Reading a nanobody interface with Rex, one trial at a time

The target is the redox-sensing transcriptional repressor Rex from the PVC group.

Target sequence: MNSNQEVIRRLSRYRNVMRKMKALGLVKVFSDNLADAIGVSPSLVRKDFSMFNLTGNKRGGYRIDELVTKLNVLLGKDRKQKIIIVGCGKLGQALMNHNGFPRVGIRVVAAFDSDPEVLDPEAPIPILHVKTIRDFIEENQIRVAALTVPEPAAQGMIDTLKKTCVKGVINFAPVSLKSSDDFLVHNMNIEQEIENLFYNIHFAETSLAKTGEK

Starting nanobody, numbered sequentially along the chain: DVQLVESGGGLVNPGGSLRLSCAASGRTFSSREMGWFRQAPGKEREFVVAISSDGRTLDAVSLEGRFTISRDNAKNTVYLQINSLRPEDTAVYYCASFSWGSIIKVLLGQGNAYWGQGTLVTVSS

The structures and outcomes below are a model's predictions, and none has been verified by measurement.

Q: The starting design is the first reference. In its CDR2 loop, Arg56 rests on Rex Phe30 and forms a salt bridge with Rex Asp32, while Thr57 hydrogen-bonds to Rex Lys28 through the backbone. Gly101 in CDR3 grazes Rex Asp32, Asn33 and Asp36. What does Arg56Leu + Thr57Pro + Gly101Asp do?

A: Computed binding goes down, and the model cannot place the variant reliably. Leucine cannot make the salt bridge, proline constrains the backbone, and the added aspartate would face two acidic Rex residues. Any of these could be responsible.

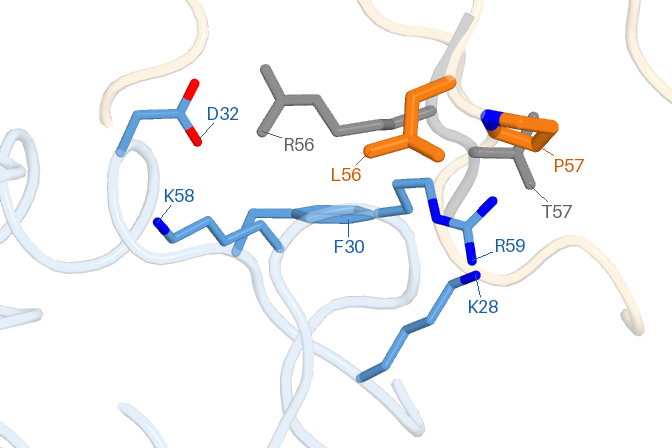
Arg56Leu and Thr57Pro laid onto the reference pose near Rex Lys28, Phe30 and Asp32, with old side chains gray, new ones orange and target residues blue. Each close-up shows one of several predicted models, with close polar atoms joined by dashes; a bond that most other predictions lack is treated as absent in the text.

Q: Lys105 in CDR3 lies against Rex Asp36, forming a salt bridge and a hydrogen bond to its backbone. Gly111 has no lasting contact with Rex. How does Lys105Arg + Gly111Ala compare?

A: Predicted affinity is higher, and this becomes the reference. Arg105 keeps the packing and salt bridge but loses the backbone bond, and Ala111 stays clear of Rex. Arginine's broad charged tip may suit the carboxylate better, or alanine may steady the loop.

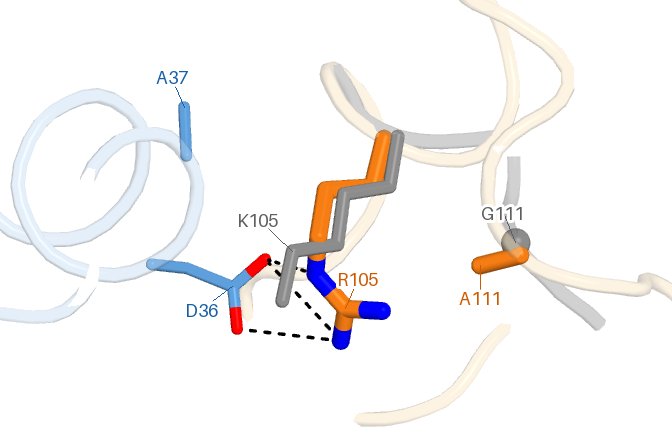
Lys105Arg and Gly111Ala, with Rex Asp36 and Ala37.

Q: Gly101 only brushes Rex Asp32, Asn33 and Asp36, and nanobody Ile103 only brushes Asn33. What follows from Gly101His + Ile103Leu?

A: The variant is inferior by the score and is dropped. His101 packs against both aspartates and makes a backbone hydrogen bond to Asn33, while Leu103 remains peripheral. These added contacts do not explain the decline.

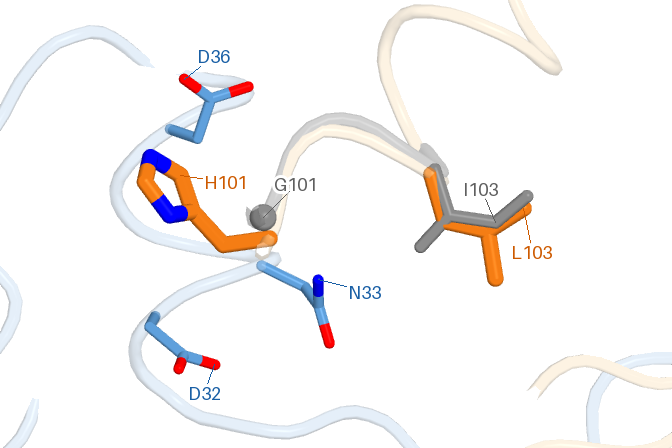
Gly101His and Ile103Leu beside Rex Asp32, Asn33 and Asp36.

Q: Met34 in CDR1 makes no steady contact with Rex, and Trp100 in CDR3 now just skims Rex Asp32. What happens with Met34Ile + Trp100Phe?

A: Computed binding goes up, and both substitutions enter the reference. Phe100 packs against Asp32, and neighboring Gly101 gains a backbone hydrogen bond to Rex Asn33. The smaller ring may let the loop settle closer, although Ile34, still away from Rex, could help indirectly.

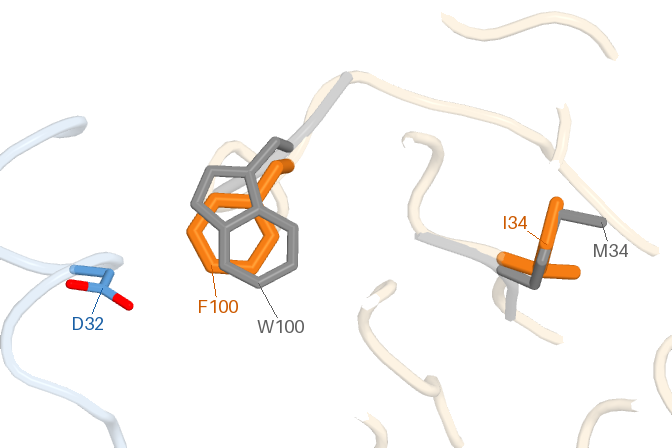
Trp100Phe and Met34Ile, with Rex Asp32.

Q: Nanobody Thr57 now lightly touches Rex Lys28 and Phe30. Arg105 lies on Rex Asp36 and Ala37, with a salt bridge to the aspartate. Where does Thr57Ser + Arg105Asn lead?

A: Predicted affinity is much lower, so the reference stands. Ser57 touches Rex as lightly as threonine did. Asn105 hydrogen-bonds to Asp36, including its backbone, but lacks the salt bridge and packing. Short, neutral asparagine is probably a poor replacement for a long, positive side chain here.

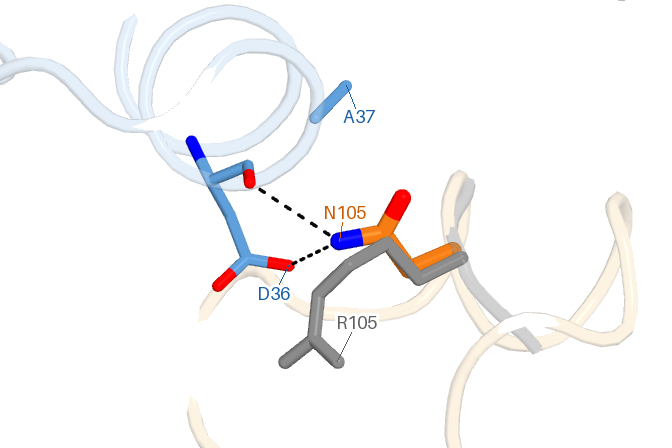
Arg105Asn next to Rex Asp36 and Ala37.

Q: In CDR3, Phe100 rests on Rex Asp32, Ile104 on Rex Val17, Met21, Asn33 and Ala37, and Leu108 on Rex Lys20 and Met21. What comes of Phe100Tyr + Ile104Leu + Leu108Met?

A: Computed binding is essentially unchanged, and the reference is kept. Tyr100 hydrogen-bonds to Asp32, Leu104 trades Val17 for Rex Val29 and Leu34, and Met108 keeps the same partners. Gly101 loses its bond to Asn33. These conservative swaps may each be tolerated, or their effects may cancel.

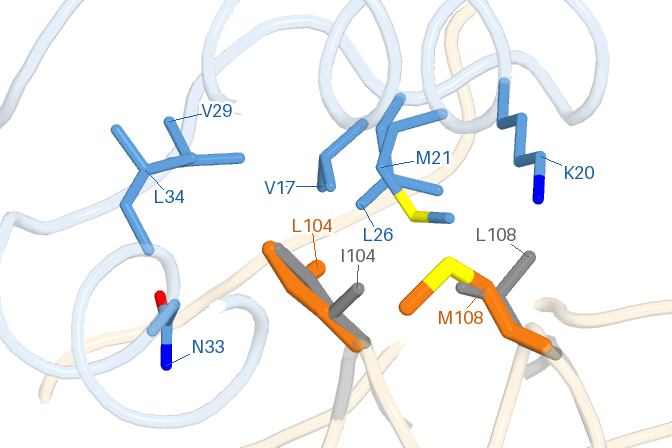
Ile104Leu and Leu108Met among Rex Val17, Lys20, Met21, Val29, Asn33 and Leu34.

Q: Arg105 pairs with Rex Asp36 and touches Ala37, while Leu108 covers Rex Lys20 and Met21. How does Arg105Lys + Leu108Phe fare?

A: It is far inferior by the score and is set aside. Lys105 retains the packing and bonds to the Asp36 backbone, but forms no salt bridge. Phe108 leaves Met21 and meets Rex Val17, Lys20 and Leu24, and nanobody Leu107 also reaches Leu24. Lysine did make the bridge in the starting design, so the bulky ring may be shifting the loop.

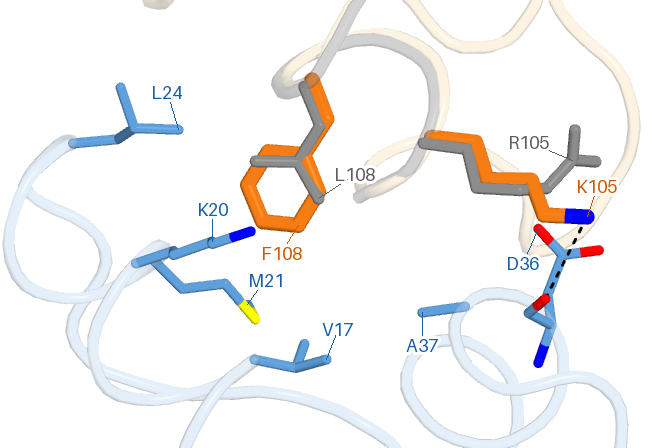
Leu108Phe and Arg105Lys, with Rex Val17, Lys20, Met21, Leu24, Asp36 and Ala37.

Q: Nanobody Ser102 grazes Rex Asp36, Ile103 grazes Rex Asn33, and Ile104 sits against the helical surface around Rex Met21. What is the effect of Ser102Asp + Ile103Arg + Ile104Leu?

A: Computed binding goes down sharply, with no dependable pose, and nothing is kept. Leu104 appeared in a neutral variant earlier, which casts suspicion on the new charges. Asp102 in particular could repel Rex Asp36.

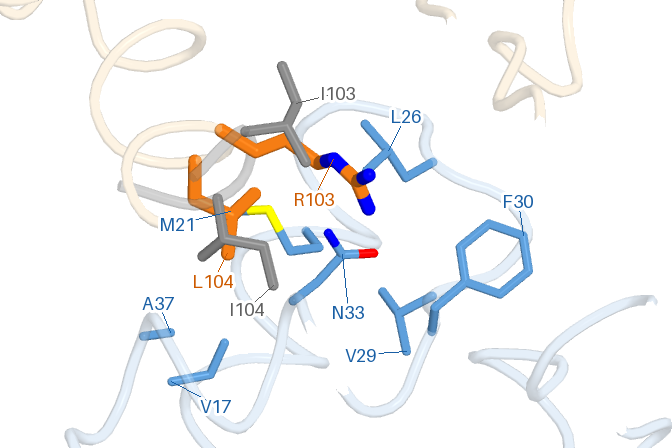
Ile104Leu and Ile103Arg laid onto the reference pose near Rex Val17, Met21, Asn33 and Ala37.

Q: Leu58 in CDR2 lies against Rex Lys28 and Phe30, and Leu107 in CDR3 against Rex Met21 and Leu26. What about Leu58Glu + Leu107Tyr?

A: The reference stays, because predicted affinity is far lower and the binding position becomes uncertain. Glutamate might pair with Lys28, but it removes a nonpolar partner from Phe30. Tyrosine may also fit poorly where leucine sat. The trial cannot separate the two.

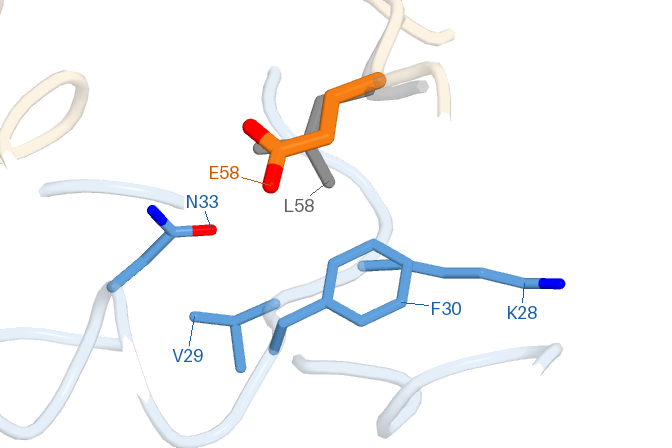
Leu58Glu beside Rex Lys28, Val29, Phe30 and Asn33.

Q: Gly101 makes a backbone hydrogen bond to Rex Asn33, which Ile103 touches only faintly. How does the design respond to Gly101Thr + Ile103Pro?

A: By the score it is greatly inferior, with no trustworthy placement, so it is discarded. Branched threonine and cyclic proline both restrict the backbone, and may keep CDR3 from adopting the shape that meets Asn33.

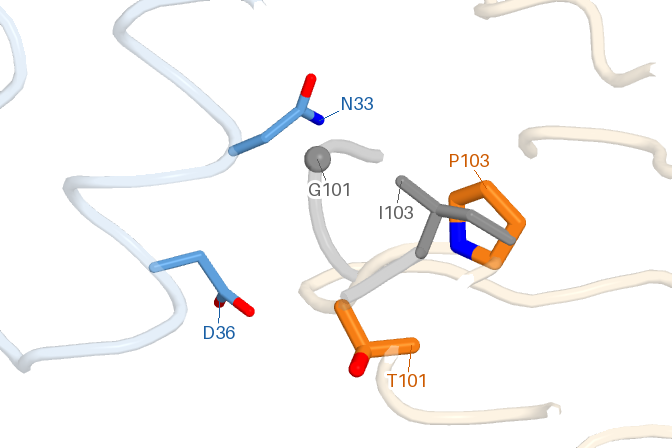
Gly101Thr and Ile103Pro laid onto the reference pose by Rex Asn33 and Asp36.

Q: Ser102 sits at the edge of Rex Asp36, and Ile104 contacts Rex Val17, Met21, Asn33 and Ala37. What does Ser102Glu + Ile104Arg bring?

A: Computed binding goes down steeply, no convincing complex emerges, and the reference holds. An acid again approaches Asp36, while arginine brings charge to a largely nonpolar patch near Rex Lys20. Both are plausible penalties.

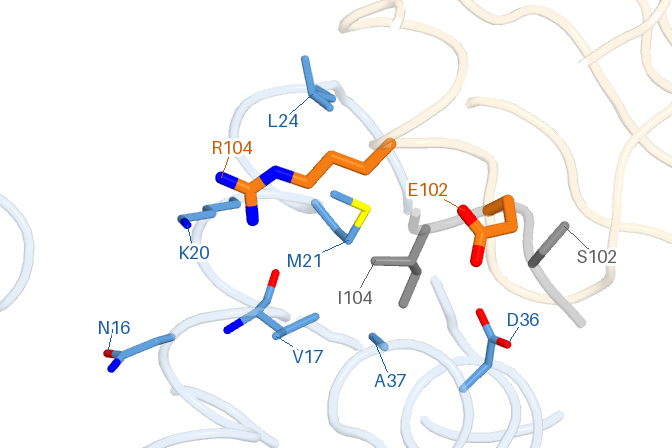
Ile104Arg and Ser102Glu laid onto the reference pose near Rex Val17, Lys20, Met21 and Asp36.

Q: Gly101 bonds to Rex Asn33 through the backbone, Ser102 skims Rex Asp36, and Ile104 occupies the patch around Rex Val17 and Met21. What happens under Gly101Ala + Ser102Ala + Ile104Tyr?

A: This variant is superior by the score and becomes the reference. Ala101 keeps the backbone bond and adds packing on Rex Asp32, while Ala102 remains marginal. Tyr104 spreads over Rex Lys20, Met21, Leu24 and Ala37.

Other nanobody residues adjust too. Thr57 regains its backbone bond to Rex Lys28, and Phe100 moves from Asp32 to Rex Phe30 and gains a backbone bond to Asn33. Arg105 stops packing on Asp36 but keeps its salt bridge, and Leu108 leaves Lys20. A broad ring and two compact alanines may seat the loop better, though no single substitution can take the credit.

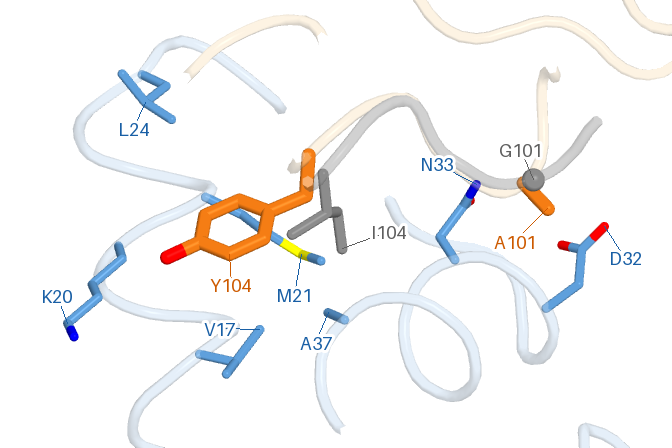
Ile104Tyr and Gly101Ala, with Rex Lys20, Met21, Leu24, Asp32, Asn33 and Ala37.

Q: Arg56 rests on Rex Phe30 and pairs with Asp32, while Leu107 now contacts Rex Leu24 and Leu26. What results from Arg56Val + Leu107Ile?

A: Predicted affinity is much lower and the pose is unresolved, so neither is adopted. Valine lacks arginine's charge and reach. Isoleucine branches closer to the backbone than leucine, which could also disturb the fit.

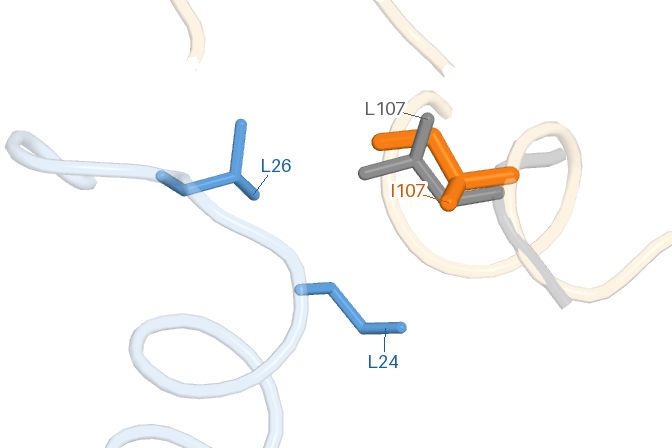
Leu107Ile against Rex Leu24 and Leu26.

Q: Nanobody Arg56 and Arg105 form salt bridges with Rex Asp32 and Asp36, respectively. How does Arg56Phe + Arg105Asp turn out?

A: Computed binding goes down by a wide margin, and the model settles on no pose. Neither salt bridge is possible, and Asp105 would face a like charge, which probably explains the loss. The reference is unchanged.

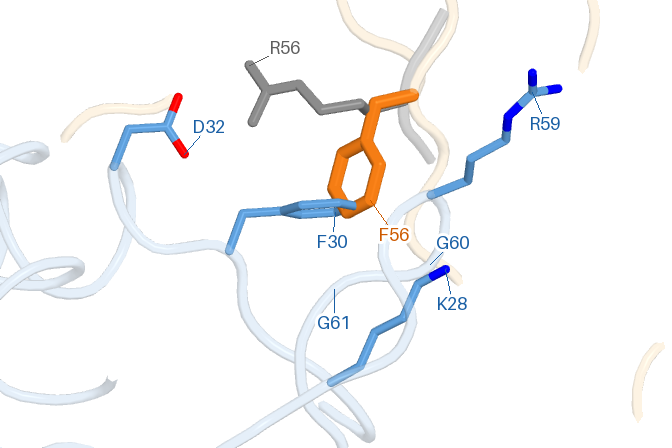
Arg56Phe laid onto the reference pose near Rex Lys28, Phe30 and Asp32.

Q: Arg56 contacts Rex Phe30 and Asp32, and Ala101 packs on Asp32 with a backbone bond to Rex Asn33. What does Arg56Tyr + Ala101Gln change?

A: Predicted affinity is lower, and the reference remains. Tyr56 still lies on Phe30, and Gln101 preserves alanine's contacts. The missing salt bridge to Asp32 is the likeliest cause, although glutamine's extra bulk may contribute.

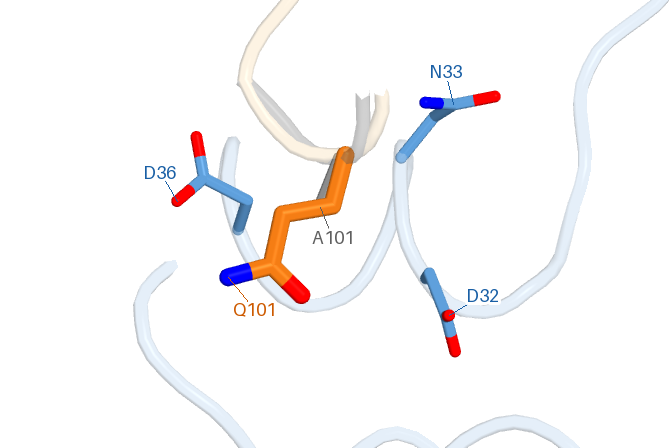
Ala101Gln beside Rex Asp32, Asn33 and Asp36.

The best design overall carries Met34Ile + Trp100Phe + Gly101Ala + Ser102Ala + Ile104Tyr + Lys105Arg + Gly111Ala. It is far superior to the start by the score, and its interface is predicted with confidence.

Its sequence: DVQLVESGGGLVNPGGSLRLSCAASGRTFSSREIGWFRQAPGKEREFVVAISSDGRTLDAVSLEGRFTISRDNAKNTVYLQINSLRPEDTAVYYCASFSFAAIYRVLLGQANAYWGQGTLVTVSS

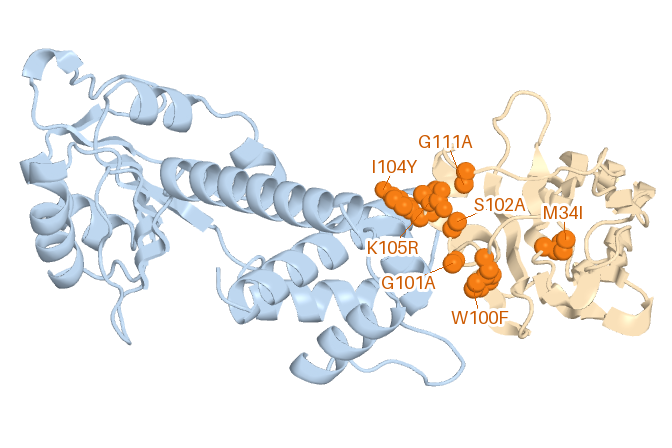
The whole final complex, with Rex pale blue, the nanobody pale orange and side chains that differ from the start as orange spheres.

For this face of Rex, the predictions favor arginines at nanobody positions 56 and 105, opposite Rex Asp32 and Asp36. They also favor hydrophobic cover for the patch around Rex Met21, Leu24 and Leu26, supplied by Tyr104, Leu107 and Leu108. Nanobody Leu58 and Phe100 give Rex Phe30 nonpolar partners, and small residues at 101 and 102 appear to help CDR3 lie close to Rex Asn33. Thr57 holds Rex Lys28 through a backbone bond. Framework Phe47 and Val61 contact the Rex loop from Gly25 to Val27, but were never varied.

The predictions disfavor replacing either arginine, placing acids near the Rex aspartates, putting charge at 58 or 104, and using proline at 57 or 103. Larger side chains at 101 and aromatic rings at 107 or 108 also appear only in inferior variants. Because the substitutions always came in groups, each of these preferences remains an inference.